Scientist: The target is a DUF3846 domain-containing protein from Faecalibacillus: MKILIKHPETKPEELEILKLDLQNLSALLECWDIEVIKRPPFDELDIIILADGDGKLRDKQYNFEMWHGGIDKTVLVGTVLFVGINKQDQWIGLSNEQINFVKESFK

The starting design is a 73-residue minibinder: MTFEEALAEILRRFEDFKEELRAQGGLTDGEILEAGKRFLEARFKELGVPEEDHREIRQIIFKEIIQFVKENQ

Backbone model:
């Protein structure tokens, strides 16, 4: 299945993986405490973001931010993952449409 | 309650939590992660764990959750 990985100062990259398990995700994110972020605009297309839940306290490098209106924003640090979600709140691979949306968001 | 006493109590209750997850079965890794977050939040409130201790306890318990998932693959 395909997901997207985004490092600081890079564009999102496609990553082919066998399955979405916590051991592999923890290794990719370099953390134990994985934060699940469901915020616009990505959650409107069934895309969630996985990130280091302790990254700011560990002084990880700024990656990007999402603005939700006025002063409402989410700041992401360190490596993040973009993953699909189904109606049962299960983590799944991204469709080509979802991949294109994320890549266009960081063009 | 000291950090060590809080951690020891949370680890004791974590053994029961793992047994509940085993008995339920069929949980995805994402569902186990969310259950672990709820477990910790409840224990922090119940035991009155100071906020400054939450970070280190979370790191320890999530490391244990990843080990639990690996053992049950």
């Amino acid at each position: 299945m395909k997901i997207l990985i985004k490092h600081p100062e890079t564009k999102p990259e496609e990553l082919e993986i066998l399955k979405l398990d916590l051991q592999n995700l923890s290794a990719l994110l370099e953390c134990w405490d994985i934060e699940v972020i469901k915020r616009p605009p990505f959650d409107e297309l069934d895309i969630i973001i996985l990130a280091d839940g302790d990254g700011k306290l560990r002084d990880k490098q700024y990656n990007f931010e999402m603005w939700h209106g006025g002063i409402d924003k989410t700041v992401l640090v360190g490596t993040v993952l973009f993953v699909g979600i189904n109606k049962q709140d299960q983590w799944i691979g991204l469709s080509n449409e979802q991949i294109n949306f994320v890549k266009e968001s960081f063009k | 309650m000291t950090f060590e006493e809080a951690l020891a109590e949370i680890l004791r209750r974590f053994e029961d939590f793992k047994e509940e997850l085993r008995a339920q079965g069929g949980l995805t890794d994402g569902e186990i992660l969310e259950a672990g977050k709820r477990f910790l939040e409840a224990r922090f409130k119940e035991l009155g764990v100071p906020e400054e201790d939450h970070r280190e306890i979370r790191q320890i318990i999530f490391k244990e959750i990843i080990q639990f998932v690996k053992e049950n693959q």

What does the site look like?

Colleague: On binder helix 2, L33 sits against the target's hydrophobic L22, I34 and W91, while D29 hydrogen-bonds to the backbone of target L22. On helix 3, F62, K63 and I66 gather around target W32. Binder K37 and R58 form salt bridges with target D33, and binder R55 forms one with target D54. All these structures, and every change in binding, are computed rather than measured.

Scientist: Does P50S reduce the binder's hold on the target?

Colleague: No, the predicted hold becomes firmer, making this variant the incumbent, our best so far. Neither proline nor serine at this loop position keeps contact with the target, so the contacts don't explain the gain.

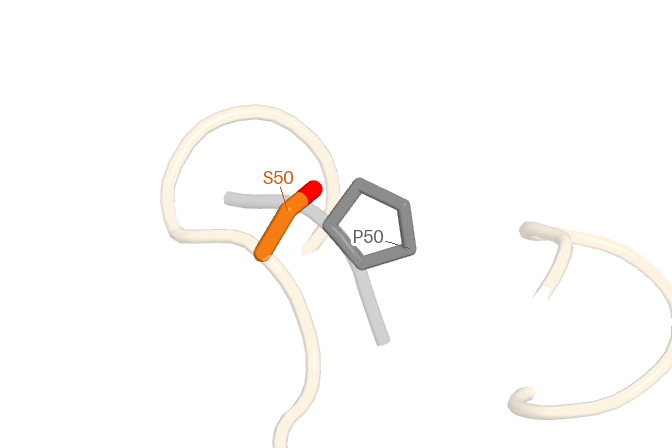
P50S, with the old side chain gray and the new one orange; target residues, blue in these close-ups, are too distant to appear. Each close-up shows one of several predicted models, with close polar atoms joined by dashes; the description keeps to bonds found in a majority of the models.

Scientist: Is the variant with L33I and E34D worth pursuing?

Colleague: No, it is predicted to bind far worse, with no reliable pose. Binder L33 nestles among target L22, I34 and W91, whereas E34 only grazes target V36. Reshaping the leucine is the likelier cause, but this variant can't separate the replacements.

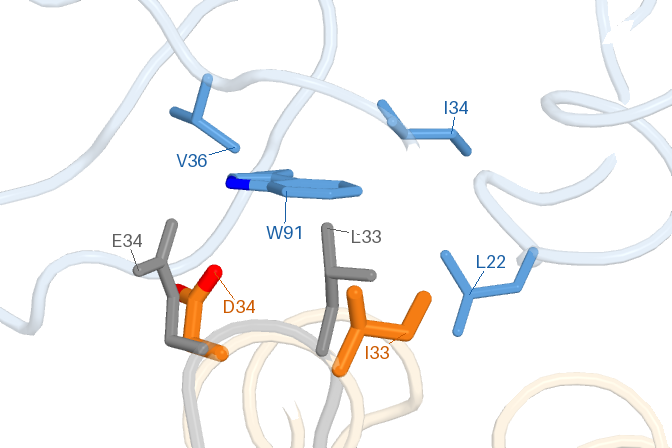
L33I and E34D overlaid on the earlier pose, with target L22, I34, V36 and W91.

Scientist: Should R55K go into affinity maturation?

Colleague: No, it seems to undermine predicted binding severely. The helix 3 arginine lies against target D54 and L57 and pairs with the D54 charge. Lysine is also positive, though shorter, yet the variant can't be placed confidently. Charge alone apparently isn't enough here.

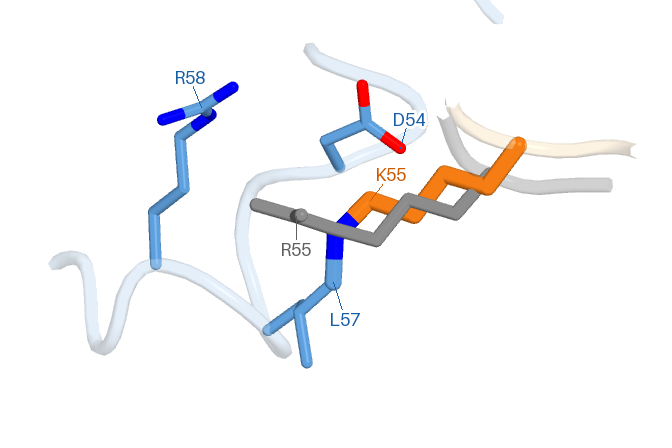
R55K beside target D54, L57 and R58.

Scientist: Is K70R worth synthesizing for tighter binding?

Colleague: No, it is expected to bind far worse. Binder K70, late in helix 3, rests against target Q23, and with arginine no dependable pose emerges. That modest contact doesn't explain so large a loss.

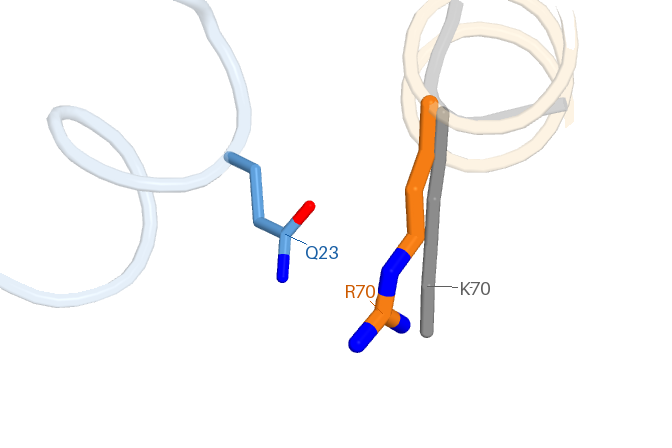
K70R beside target Q23.

Scientist: Could T28S, D29Y and R55L together weaken the interaction?

Colleague: Yes, the predicted weakening is large, and the pose becomes uncertain. In the incumbent, loop residue T28 touches target Q90, D29 bonds to the backbone of target L22, and R55 pairs with target D54. All are altered at once, so no single replacement takes the blame.

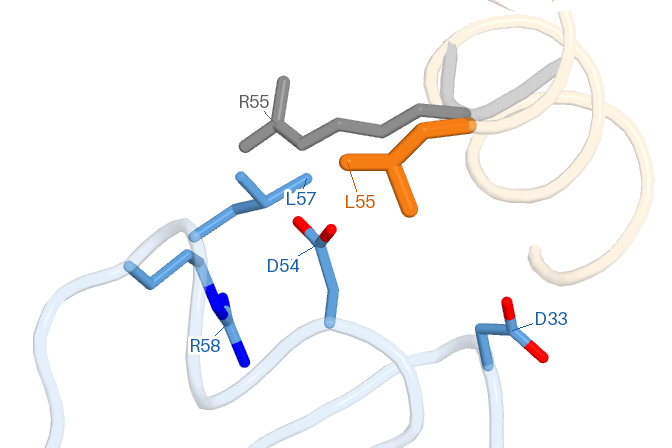
R55L overlaid on the earlier pose, with target D33, D54, L57 and R58.

Scientist: Does L33V loosen the hold?

Colleague: Yes, the modelled hold is greatly reduced, leaving no trustworthy pose. Valine remains hydrophobic, but it is shorter and branches nearer the backbone. It probably can't fit against target L22, I34 and W91 as leucine does.

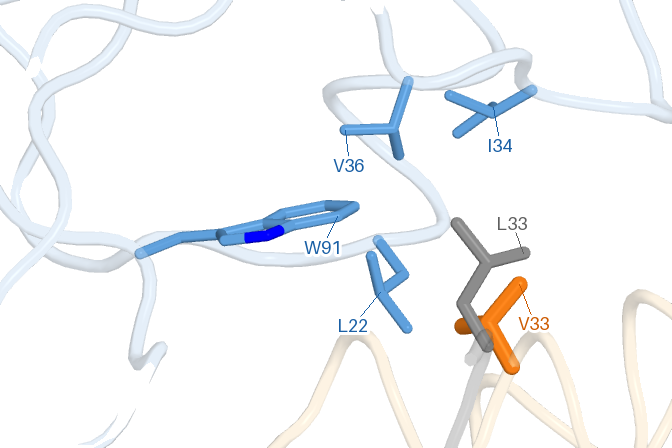
L33V among target L22, I34, V36 and W91.

Scientist: Is the D29F variant worth pursuing?

Colleague: No, computed binding is far worse. Binder D29 lies against target D21 and L22 and hydrogen-bonds to the L22 backbone. Phenylalanine's bulky ring can't make such a bond, which may be why the variant finds no convincing placement.

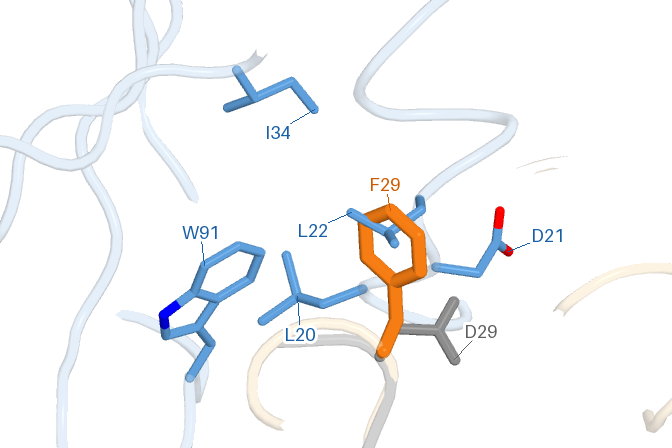
D29F overlaid on the earlier pose, with target D21, L22, I34 and W91.

Scientist: Should I66Y go into affinity maturation?

Colleague: No, predicted binding falls sharply. Binder I66, on helix 3, fits against target Q23 and W32. Tyrosine may be too large for that space, though without a reliable pose this remains an inference.

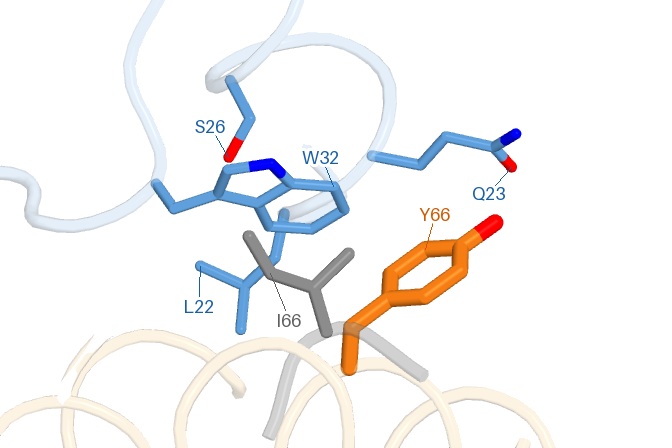
I66Y near target L22, Q23, S26 and W32.

Scientist: Is a variant combining E34D, Q59R and F62L worth synthesizing?

Colleague: No, it is expected to bind far worse, and its placement is unresolved. Binder F62 lies against target W32 and D33, while E34 and Q59 only brush the target. Losing the aromatic ring beside W32 is a plausible cause, but F62L isn't isolated.

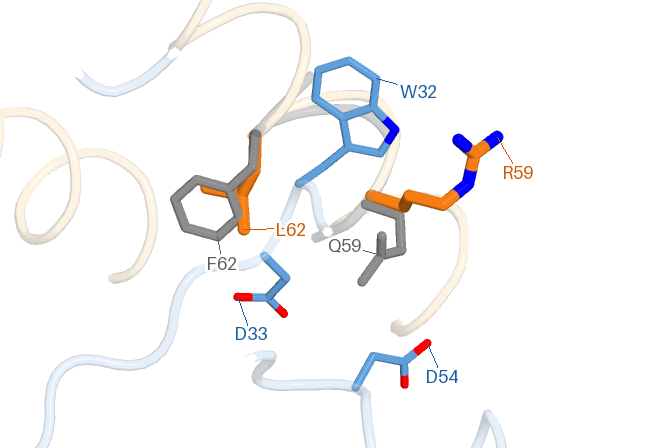
F62L and Q59R near target W32, D33 and D54.

Scientist: Could Q73N weaken the interaction?

Colleague: Unlikely; predicted binding stays similar, and the incumbent keeps Q73. This terminal glutamine skims target K19 and D21, and the shorter asparagine skims only K19, so there seems little to lose.

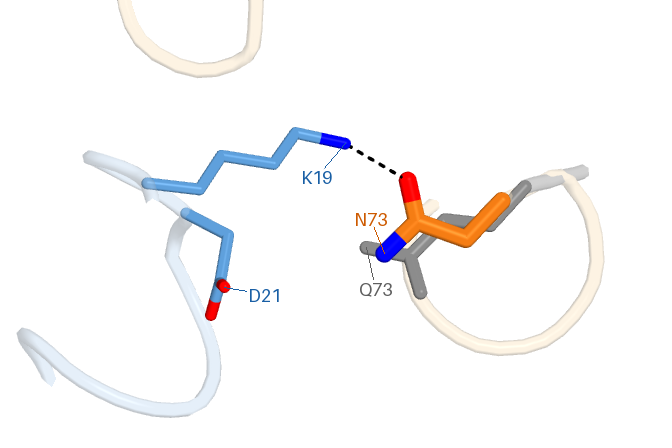
Q73N near target K19 and D21.

Scientist: Does G30L reduce the hold?

Colleague: No, the predicted hold becomes firmer, and L30 joins S50 in the incumbent. Glycine on helix 2 hardly reaches target W91, whereas leucine contacts target V36, I85, D89 and W91, probably filling a largely hydrophobic gap. Nearby, binder T28 gains a hydrogen bond to the backbone of target D89, and binder D29 now meets W91.

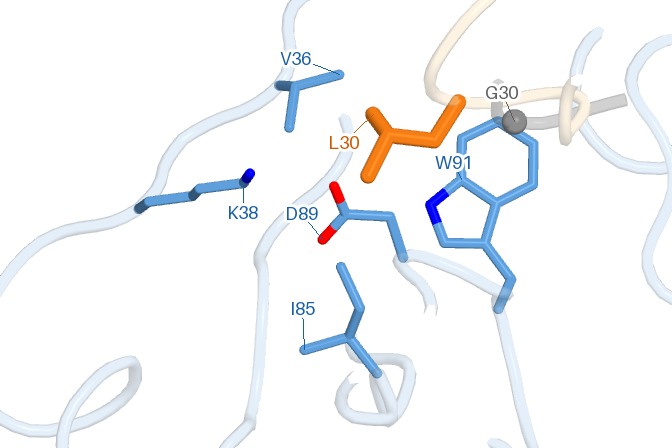
G30L among target V36, I85, D89 and W91.

Scientist: Is the variant with D29S, E31D and R55L worth pursuing?

Colleague: No, it is predicted to bind far worse, without a credible pose. Serine may not reach the target L22 backbone as D29 does, D31 retains a negative charge where E31 faces target D89, and L55 can't form a salt bridge with target D54. Their effects can't be separated here.

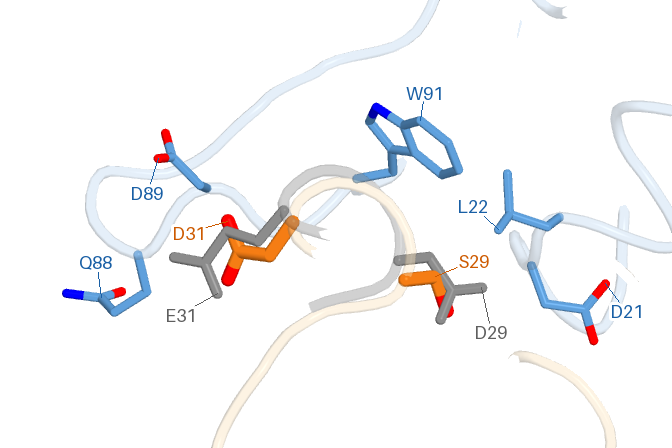
D29S and E31D overlaid on the earlier pose, with target D21, L22, D89 and W91.

Scientist: Should E31Q, E34R and K63R go into affinity maturation?

Colleague: Yes, together they boost predicted binding greatly, and all enter the incumbent. On helix 2, Q31 trades a like-charge encounter with target D89 for a hydrogen bond. R34 forms a salt bridge with that same aspartate, where E34 merely grazes target V36. On helix 3, R63 leans on target W32 as lysine does. Better charge matching around D89 is the likely explanation, though the credit belongs to the set.

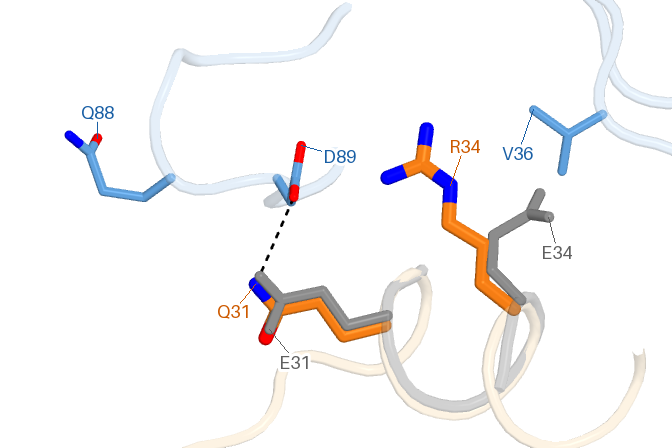
E31Q and E34R near target V36, Q88 and D89.

Scientist: Is R55L with I65L worth synthesizing?

Colleague: Likely so; modelled binding improves, and this becomes the incumbent. L55 still touches target D54 but gives up the salt bridge and the contact with target L57. It also removes a positive charge beside target R58, while the binder's own R58 picks up a bridge to D54. Position 65 loses its faint contact with target L22, which binder I66 now meets.

Less repulsion, with D54 still paired, may explain the gain, although I65L could contribute. Lysine at 55 would keep that repulsion. The earlier losses involving R55L may therefore stem from its companion replacements, which both times alter D29.

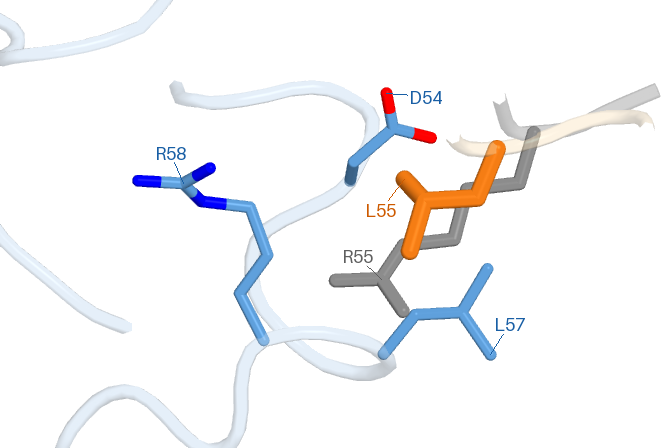
R55L beside target D54, L57 and R58.

Scientist: Could I66L weaken the interaction?

Colleague: Yes, it is predicted to weaken it, so I66 stays. Leucine keeps the contacts with target L22, Q23 and W32 and adds S26, while binder L55 reaches target L57. The contacts don't explain the loss, and touching more residues needn't mean fitting better.

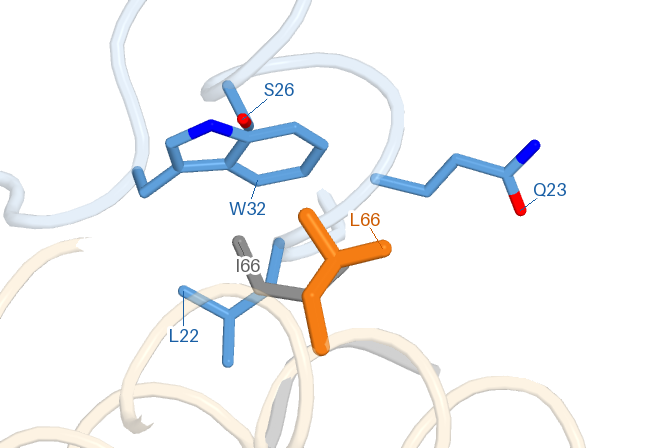
I66L among target L22, Q23, S26 and W32.

Scientist: Do L30S, L55Y and K70Y together reduce the hold?

Colleague: No, the computed hold is about the same, and the incumbent stands. S30 keeps target W91 but loses V36 and D89, and binder Q31 loses its hydrogen bond to D89. Meanwhile, Y55 spreads from target D54 onto L57 and R58, binder Q59 gains a hydrogen bond to D54, and Y70 retains target Q23. Gains along helix 3 may offset losses along helix 2.

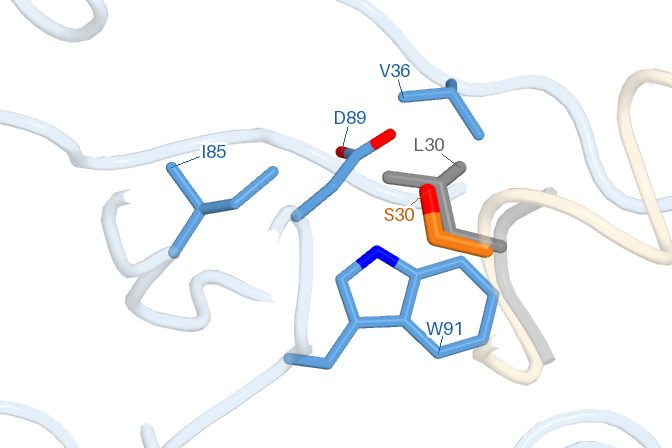
L30S near target V36, I85, D89 and W91.

Scientist: Is L33I alone worth pursuing?

Colleague: No, predicted binding is far worse, with no settled pose, so this replacement is harmful even without E34D. Isoleucine matches leucine in size but, like valine, branches next to the backbone. That shape probably suits either the helix or the patch of target L22, I34 and W91 less well.

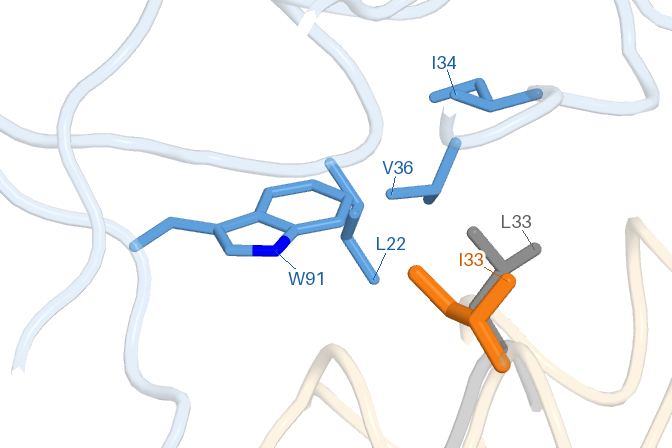
L33I among target L22, I34, V36 and W91.

Scientist: Which design comes out best overall?

Colleague: The one carrying P50S, G30L, E31Q, E34R, K63R, R55L and I65L. It has a confidently modelled interface and is predicted to bind far better than the start. Its sequence is: MTFEEALAEILRRFEDFKEELRAQGGLTDLQILRAGKRFLEARFKELGVSEEDHLEIRQIIFRELIQFVKENQ

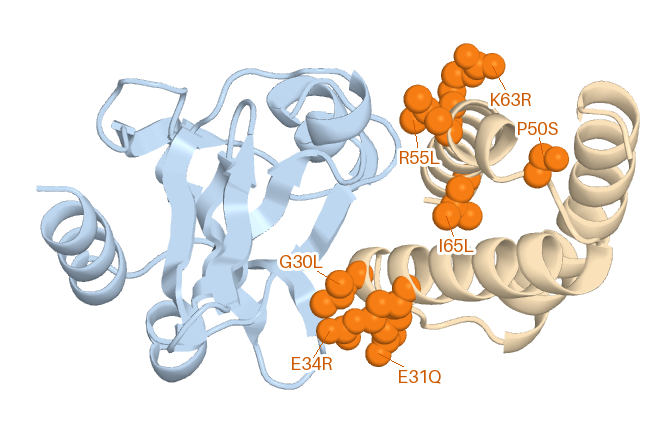
The final complex, with the target pale blue, the binder pale orange and side chains that differ from the start as orange spheres.

Scientist: What does this target want from a binder?

Colleague: On helix 2, the predictions favor leucines at 30 and 33 against the hydrophobic surface around target W91, and aspartate at 29 bonding to the target L22 backbone. Facing target D89, they favor neutral, polar Q31 and positive R34, a pairing supported only together with R63.

On helix 3, the best design surrounds target W32 with aromatic F62, long-chained R63 and branched I66. Positive binder residues K37 and R58 pair with target D33, and R58 also serves target D54. Position 55 can then be uncharged, with leucine or tyrosine accommodated in the combinations seen.

The predictions argue against isoleucine or valine at 33, aromatic rings at 29, tyrosine or leucine at 66, and probably acidic side chains near target D89. They also disfavor lysine at 55 and arginine at 70, so preserving charge doesn't make a replacement safe.